Designing an antibody Fv against an ArsR family regulator

The surface covered by this antibody Fv ran across several helices of its target, an ArsR family transcriptional regulator from Pseudomonadota, and extended over a charged loop onto nearby strands. Every structure and outcome described here came from computation, and no binding was measured.

Target: MKNIENLYKSASKAETKLKSLANSNRLMLLCLLQDAPKDVSSLVTASGLSQSVVSQHLAKLKEADVVTADKEGKSIIYKITDPVTLSILSSLYLAYCYPN

Starting Fv: VH: QVQLVQSGAEVKKPGSSVKVSCKASGYPFSSSFSHWVRQAPGQGLEWIGYIFPYRSYTEYNQKFKDKATITADESTNTAYMELSSLRSEDTAVYYCARSFLGLNYWGQGTLVTVSS VL: DIQMTQSPSTLSASVGDRVTITCSASSSVYYLHWYQQKPGKAPKLLIYTFDILQSGVPARFSGSGSGTEFTLTISSLQPDDFATYYCHQSYISLYTFGQGTKVEVK

Modelled complex:
């Protein structure tokens, strides 16, 4: 019984991670962040999304432990901290998945 | 397959300008970072800047912000770098490179020679 | 700006040797990559994000380190590995290469 419960808990964590990546706007932001850490204004400029849309998607990525936010001087800097996400992006980016 | 093909070697006089091209194929150019890197003869690599073509988003090394202008043409999948007010110290091989988790594909390089 | 210092600048080695190249940063870096360059050719990405091998790179290459000190190791040098190696960091719109390490035949 407990082995089955542990499998469902692990699968649920993986499901949450995959769902956090299943959005074109979030994949675009991750594409920008895989190059280097960036603040919200840079992500707005490069993506063309509104600041509120960028902030909402960053919050979802942070909630899923895909990105972290750090204070660098007076700026809030986002970066990818999840190795699983980097591996998924590497596979998807080389194949066909690009933010628009 | 991913390919980056740069324009041919250039010989320029001091004070002139040069525009180097980098034609990309085999990947979505508009949503990929294109970086420019130079290498002076016998020297190491030096980062110049990049463009993310989708919204012409650029960043520059502070050293080059008044020297280099990076642009892109999405209709031809081509990145450009223009160098102004050339000096002999600008003699180098200039590379374009696609970035995804590092500079994972490079052009063949363009030798720019600046001599009197 | 973050300065990257590689050590040694030149290294003489024989086929089969274990080769270690270090890269020191003036402050903590976010991403660190390693490149190989042969004369007359463009650099080639070997390792990205500290220790992940690029597709097609032999397993004899490995990366390690954290904070400000990083290492590229070639466990058993092959003839194809005589080249110049560069570390490369990215941090908030700043991209810096080390000065390079030339690995040459002894």
């Amino acid at each position: 019984m407990k082995n089955i419960e542990n499998l469902y808990k692990s699968a649920s964590k993986a499901e949450t991670k995959l769902k956090s990546l299943a959005n074109s706007n979030r994949l675009m932001l991750l594409c920008l962040l895989q190059d280097a850490p960036k603040d919200v204004s840079s992500l707005v400029t490069a993506s063309g999304l509104s600041q509120s849309v960028v902030s909402q998607h960053l919050a979802k990525l942070k909630e899923a432990d895909v990105v972290t936010a750090d204070k660098e001087g007076k700026s809030i800097i986002y970066k990818i901290t999840d190795p699983v996400t980097l591996s998924i992006l590497s596979s998807l980016y080389l194949a066909y998945c690009y933010p628009n | 397959q991913v390919q980056l093909v740069q324009s041919g070697a250039e010989v320029k006089k001091p004070g002139s300008s040069v525009k180097v091209s980098c034609k990309a194929s085999g990947y979505p150019f508009s949503s990929s970072f294109s970086h420019w890197v130079r290498q002076a003869p016998g020297q190491g690599l030096e980062w110049i800047g990049y463009i993310f073509p989708y919204r012409s988003y650029t960043e520059y090394n502070q050293k080059f912000k008044d020297k280099a202008t990076i642009t892109a043409d999405e209709s031809t999948n081509t990145a450009y770098m223009e160098l102004s007010s050339l000096r002999s110290e600008d003699t180098a091989v200039y590379y374009c490179a696609r970035s995804f988790l590092g500079l994972n594909y490079w052009g063949q390089g363009t030798l720019v020679t600046v001599s009197s | 700006d973050i300065q990257m210092t590689q050590s040694p600048s030149t290294l003489s080695a024989s086929v089969g040797d274990r080769v270690t190249i270090t890269c020191s940063a003036s402050s903590s870096v976010y991403y660190l990559h390693w490149y190989q360059q042969k004369p007359g050719k463009a650099p080639k990405l070997l390792i990205y994000t500290f220790d992940i091998l690029q597709s097609g790179v032999p397993a004899r290459f490995s990366g390690s380190g954290s904070g400000t000190e990083f290492t590229l190791t070639i466990s058993s040098l092959q003839p194809d590995d005589f080249a110049t190696y560069y570390c490369h960091q990215s941090y908030i719109s700043l991209y810096t290469f080390g000065q390079g390490t030339k690995v040459e035949v002894k």

Residues are numbered sequentially along each chain, with antibody residues marked VH or VL. In the starting model, VH H35, VH S99 and VL Y95 all hydrogen-bonded to target D35. CDR-H2 lay over target M28, L32 and the stretch from S42 to G48, while CDR-H3 reached the helix bearing target Y93. Each variant was compared with the reference, the best design up to that point.

The swap VH R98L, at the base of CDR-H3, was predicted to be tolerated. Arginine had rested against target Y93, whereas leucine only grazed it, and a few contacts elsewhere lapsed. Neither that packing nor the positive charge seemed essential. The starting design remained the reference.

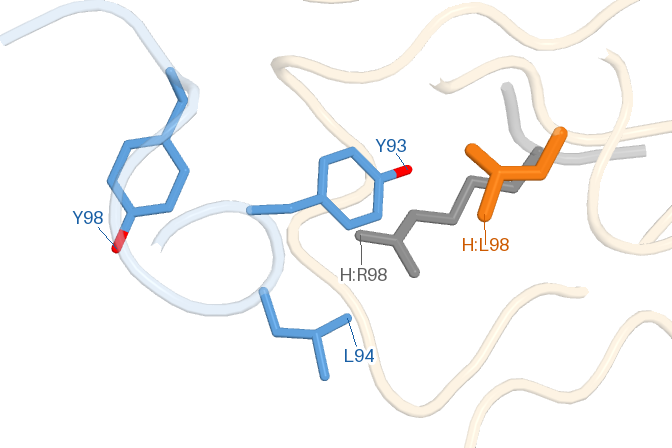
VH R98L is shown with target Y93, L94 and Y98, with the old side chain in gray, the new one in orange and target residues in blue. The close-ups each come from a single predicted structure, whose polar contacts are dashed; only those that persist from model to model count as bonds in the text.

VH F100L, also in CDR-H3, was predicted to be harmless, though no improvement. The phenylalanine ring had spanned target Q34, L89, S90 and Y93, and the smaller leucine kept only Q34. Neighboring VH L101 gained packing against target Q34 and L86, which may have compensated. The reference was unchanged.

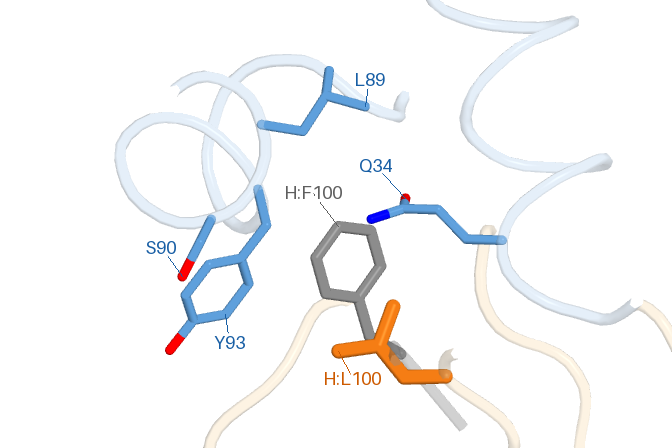
VH F100L is shown with target Q34, L89, S90 and Y93.

The variant VH Y54Q/VL Y30M was inferior by the score and was set aside. In CDR-H2, glutamine touched target P99 in place of M28, which VH F52 also stopped contacting. In CDR-L1, methionine kept target P37 and reached D70, E72 and I77, with a backbone hydrogen bond to K79, but tyrosine's bond to the target I80 backbone was gone. Either lost ring could have been responsible.

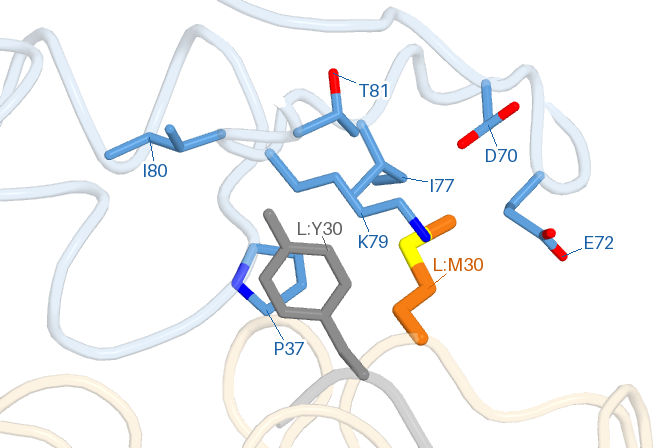
VL Y30M is shown with target P37, D70, E72, I77, K79 and I80.

For VH P28S/F33R, both in CDR-H1, the predicted effect was harmful. Serine settled against target C97, where proline had merely brushed Y98. Arginine formed a salt bridge with target D35 and a hydrogen bond to the C31 backbone, but gave up phenylalanine's packing on L32 and K38. The new polar bonds may not have repaid that loss, although removing proline could also have altered the loop. Neither swap was kept.

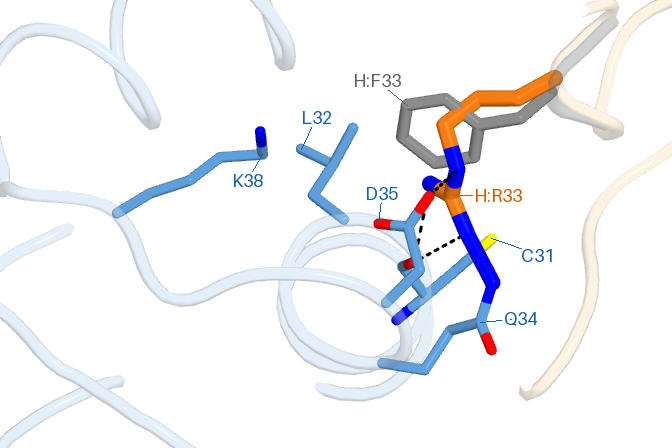
VH F33R is shown with target C31, L32, Q34, D35 and K38.

Placing an acid in CDR-H3 with VH S99D was predicted to be severely damaging. Serine had hydrogen-bonded to target D35, and with aspartate the complex could not be modelled reliably. Repulsion between two nearby carboxylates was the likely cause, and the swap was dropped.

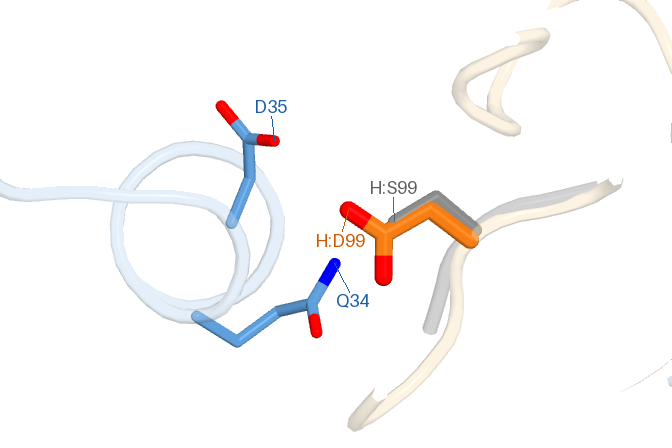
VH S99D is shown with target Q34 and D35.

VH R55Q, in CDR-H2, was superior by the score and became the reference. Arginine had bonded to the target T45 backbone and lain against S47 and G48, while glutamine packed on A46 and G48. This uncharged helix end offered no salt bridge, so a shorter, neutral, polar residue may have suited it better. The contacts alone did not explain the gain, since several hydrogen bonds disappeared, including that from VH Y50 to target K38.

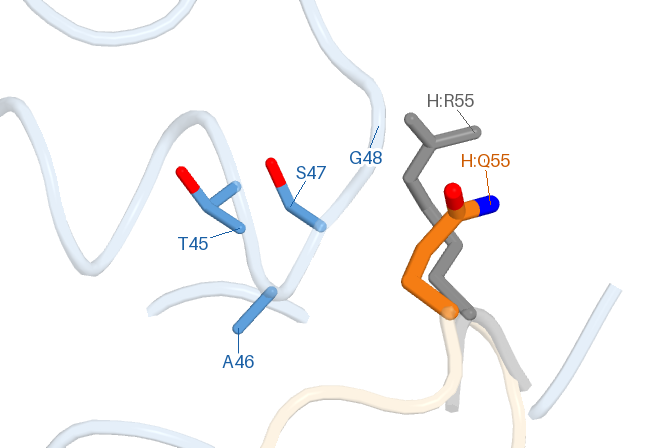
VH R55Q is shown with target T45, A46, S47 and G48.

With VH S31V in CDR-H1, the prediction was neutral. Serine had scarcely reached target C31, and valine made a nonpolar contact with M28. This extra packing brought no evident benefit, so serine stayed.

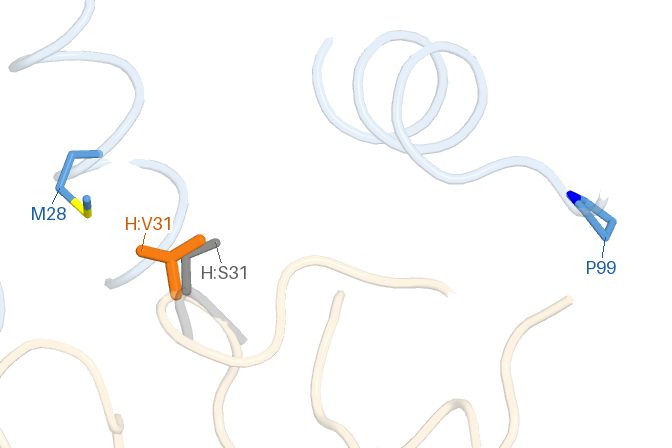
VH S31V is shown with target M28 and P99.

VH S99K was predicted to be advantageous and was carried forward. In place of serine's hydrogen bond, lysine formed a salt bridge with target D35 and also bonded to its backbone. The bond from VH Y50 to target K38 returned. Set beside the aspartate result, this suggested that the position rewarded a charge complementary to D35.

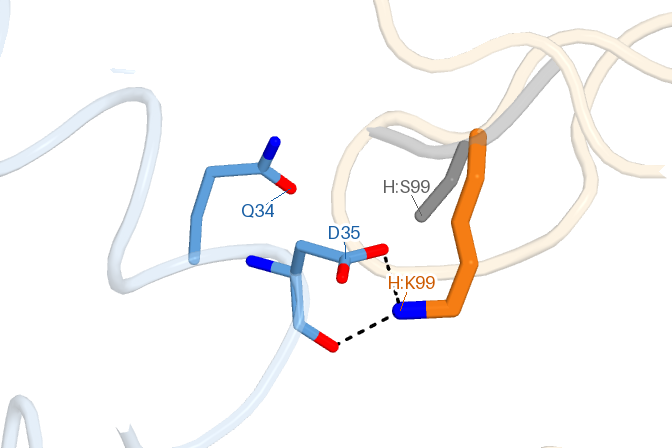
VH S99K is shown with target Q34 and D35.

The variant VH R98S was markedly inferior by the score and was discarded. By now the arginine only skimmed target Y93 and Y98, and serine still skimmed Y98, so direct contacts did not account for the drop. Because leucine had been tolerated in an earlier reference, one reading was that CDR-H3 needed a sizeable side chain here for support.

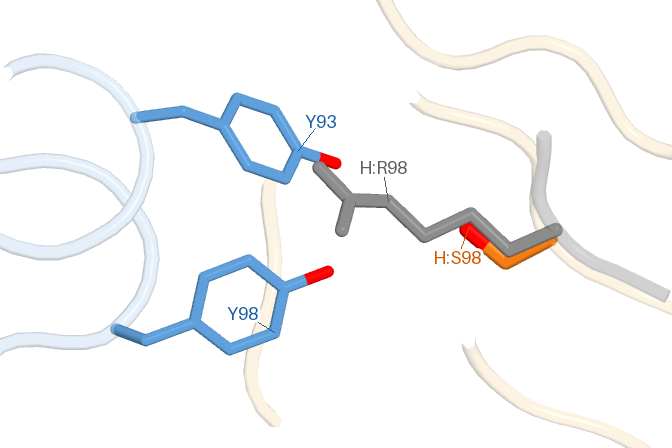
VH R98S is shown with target Y93 and Y98.

In CDR-L3, VL Y91S/L94S was predicted to be helpful, and both swaps entered the reference. Tyrosine's hydrogen bond to target E72 was lost, leaving serine only marginally near A36 and P37. VL position 94 had no consistent target contact before or after. However, VL I92 shifted its packing from target E72 to K38, and VL Y95 gained a hydrogen bond to K38. The smaller residues may have let the loop settle against that lysine, though their separate contributions were unknown.

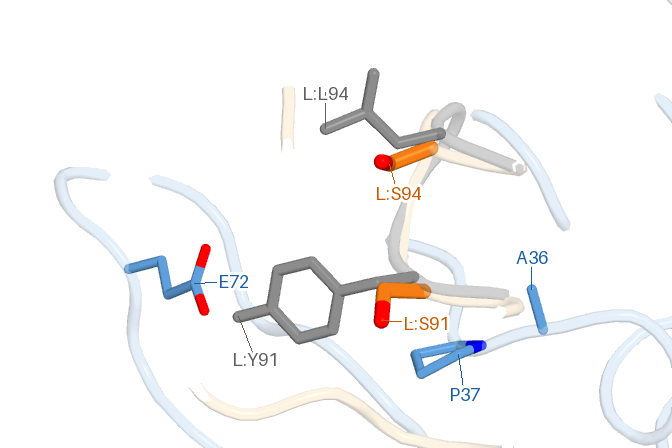
VL Y91S/L94S is shown with target A36, P37 and E72.

VH G26L/VL Y95M was predicted to be very harmful and was not adopted. In CDR-H1, leucine packed on target P99, which glycine had only approached. In CDR-L3, methionine hardly reached target D35, forfeiting tyrosine's hydrogen bonds to D35 and K38 and its packing on A36. The missing hydroxyl and ring offered a plausible explanation, but replacing a flexible glycine might also have contributed.

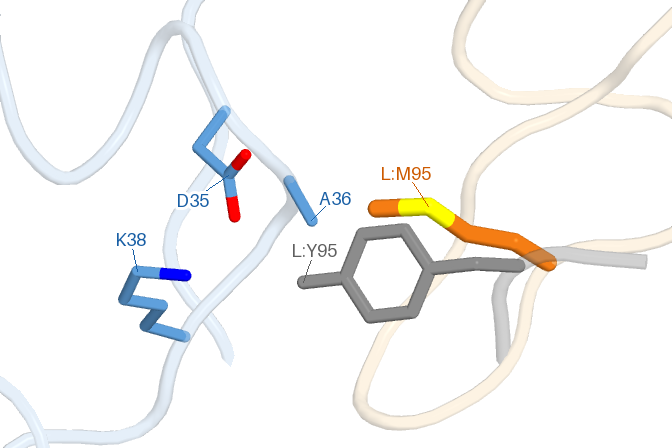
VL Y95M is shown with target D35, A36 and K38.

The swap VH Q55L was inferior by the score, so glutamine stayed. Where glutamine had packed on target A46 and G48, leucine made only glancing contact with T45 through G48. Removing arginine's charge was thus apparently not enough, and this helix end seemed to prefer a polar, unbranched neighbor.

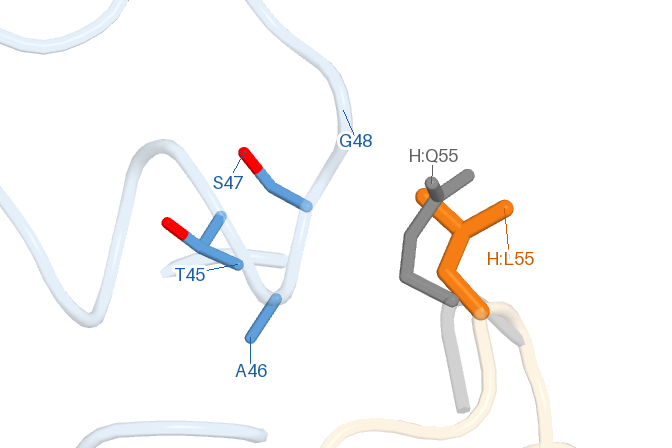
VH Q55L is shown with target T45, A46, S47 and G48.

For VH F33W/VL Y95H, the predicted damage was large, and the reference stood. No dependable binding arrangement emerged to compare with the packing of VH F33 on target L32, D35 and K38, or with the bonds from VL Y95. Tryptophan may have crowded the site, or histidine may have been too short to bridge target D35 and K38.

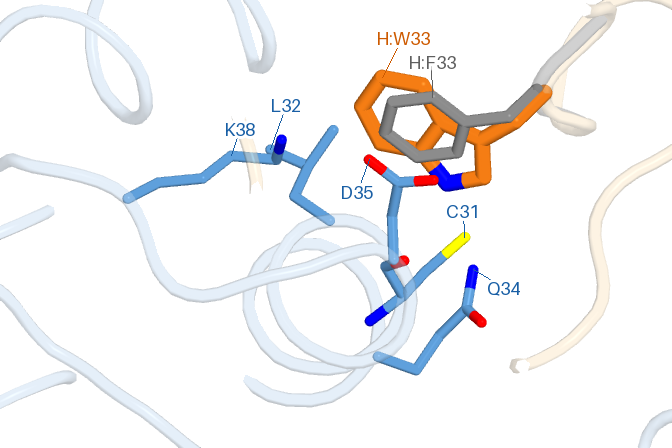
VH F33W, laid onto the earlier design's pose, is shown with target C31, L32, Q34, D35 and K38.

VH Y54F/VL S90K was far inferior by the score and was rejected. Without its hydroxyl, the CDR-H2 ring contacted target S47 instead of M28. In CDR-L3, lysine packed on target A36, where serine had lain loosely, but formed no salt bridge with D35. Both VH F33 and VL I92 lost their packing on target K38. The lysine may have disturbed this region, though the two swaps were not tested apart.

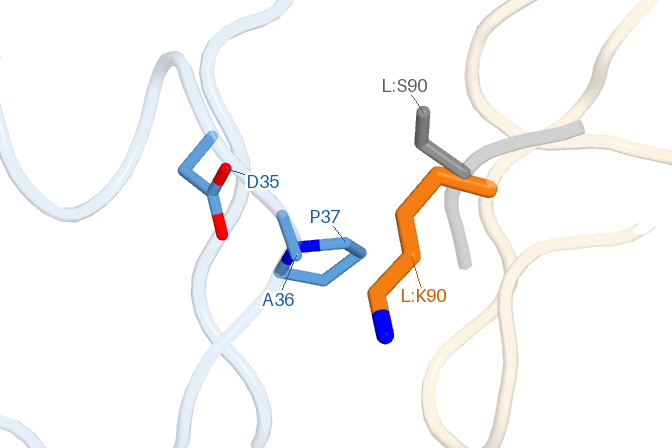
VL S90K is shown with target D35, A36 and P37.

The conservative swap VH K99R was predicted to be damaging, and lysine was retained. Arginine preserved the salt bridge and backbone bond to target D35 and added packing against it, but VL Y95 lost its hydrogen bond to target K38. The broader guanidinium group perhaps fitted less well among the residues surrounding D35.

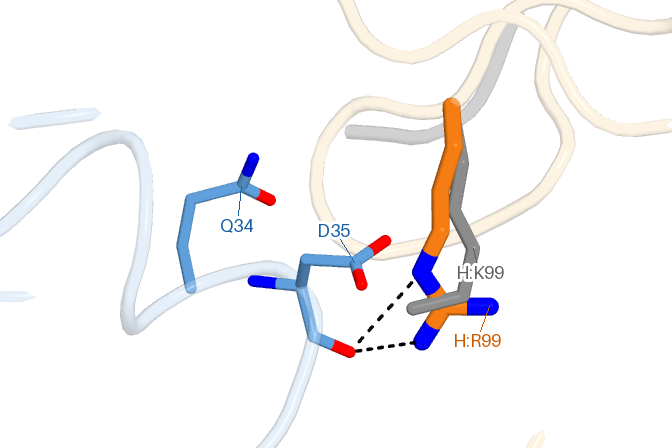
VH K99R is shown with target Q34 and D35.

The best design overall carried VH R55Q/S99K and VL Y91S/L94S. It was far superior to the starting Fv by the score, and its interface was predicted with confidence.

Final Fv: VH: QVQLVQSGAEVKKPGSSVKVSCKASGYPFSSSFSHWVRQAPGQGLEWIGYIFPYQSYTEYNQKFKDKATITADESTNTAYMELSSLRSEDTAVYYCARKFLGLNYWGQGTLVTVSS VL: DIQMTQSPSTLSASVGDRVTITCSASSSVYYLHWYQQKPGKAPKLLIYTFDILQSGVPARFSGSGSGTEFTLTISSLQPDDFATYYCHQSSISSYTFGQGTKVEVK

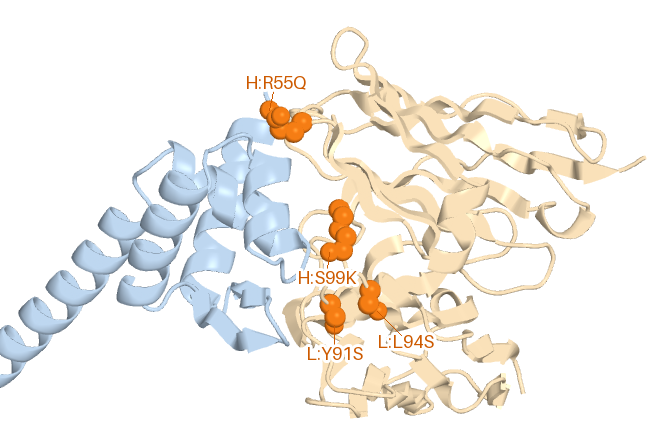
The whole final complex is shown with the target in pale blue, the Fv in pale orange and the side chains that differ from the start as orange spheres.

The predictions favored a binder centered on target D35 and K38. At VH 99, lysine was preferred to serine or arginine, and an acid was to be avoided. Around it, VH H35 bonded to target D35, VH Y50 to K38 and VL Y95 to both, while VH F33 covered the adjacent L32. Variants replacing VH F33, VH Y54, VL Y30 or VL Y95 all scored lower, so keeping these aromatics was the safer course, although each was changed only alongside another swap.

Beside target A46 and G48, the predictions favored glutamine at VH 55 over arginine or leucine. Serines at VL 91 and 94 were favored as a pair, even without the bond to target E72. VH 98 accepted arginine or leucine but not serine, and VH 100 accepted phenylalanine or leucine. Added contacts were a poor guide on their own, and the models argued against swaps that gained them while unsettling the network around target D35 and K38.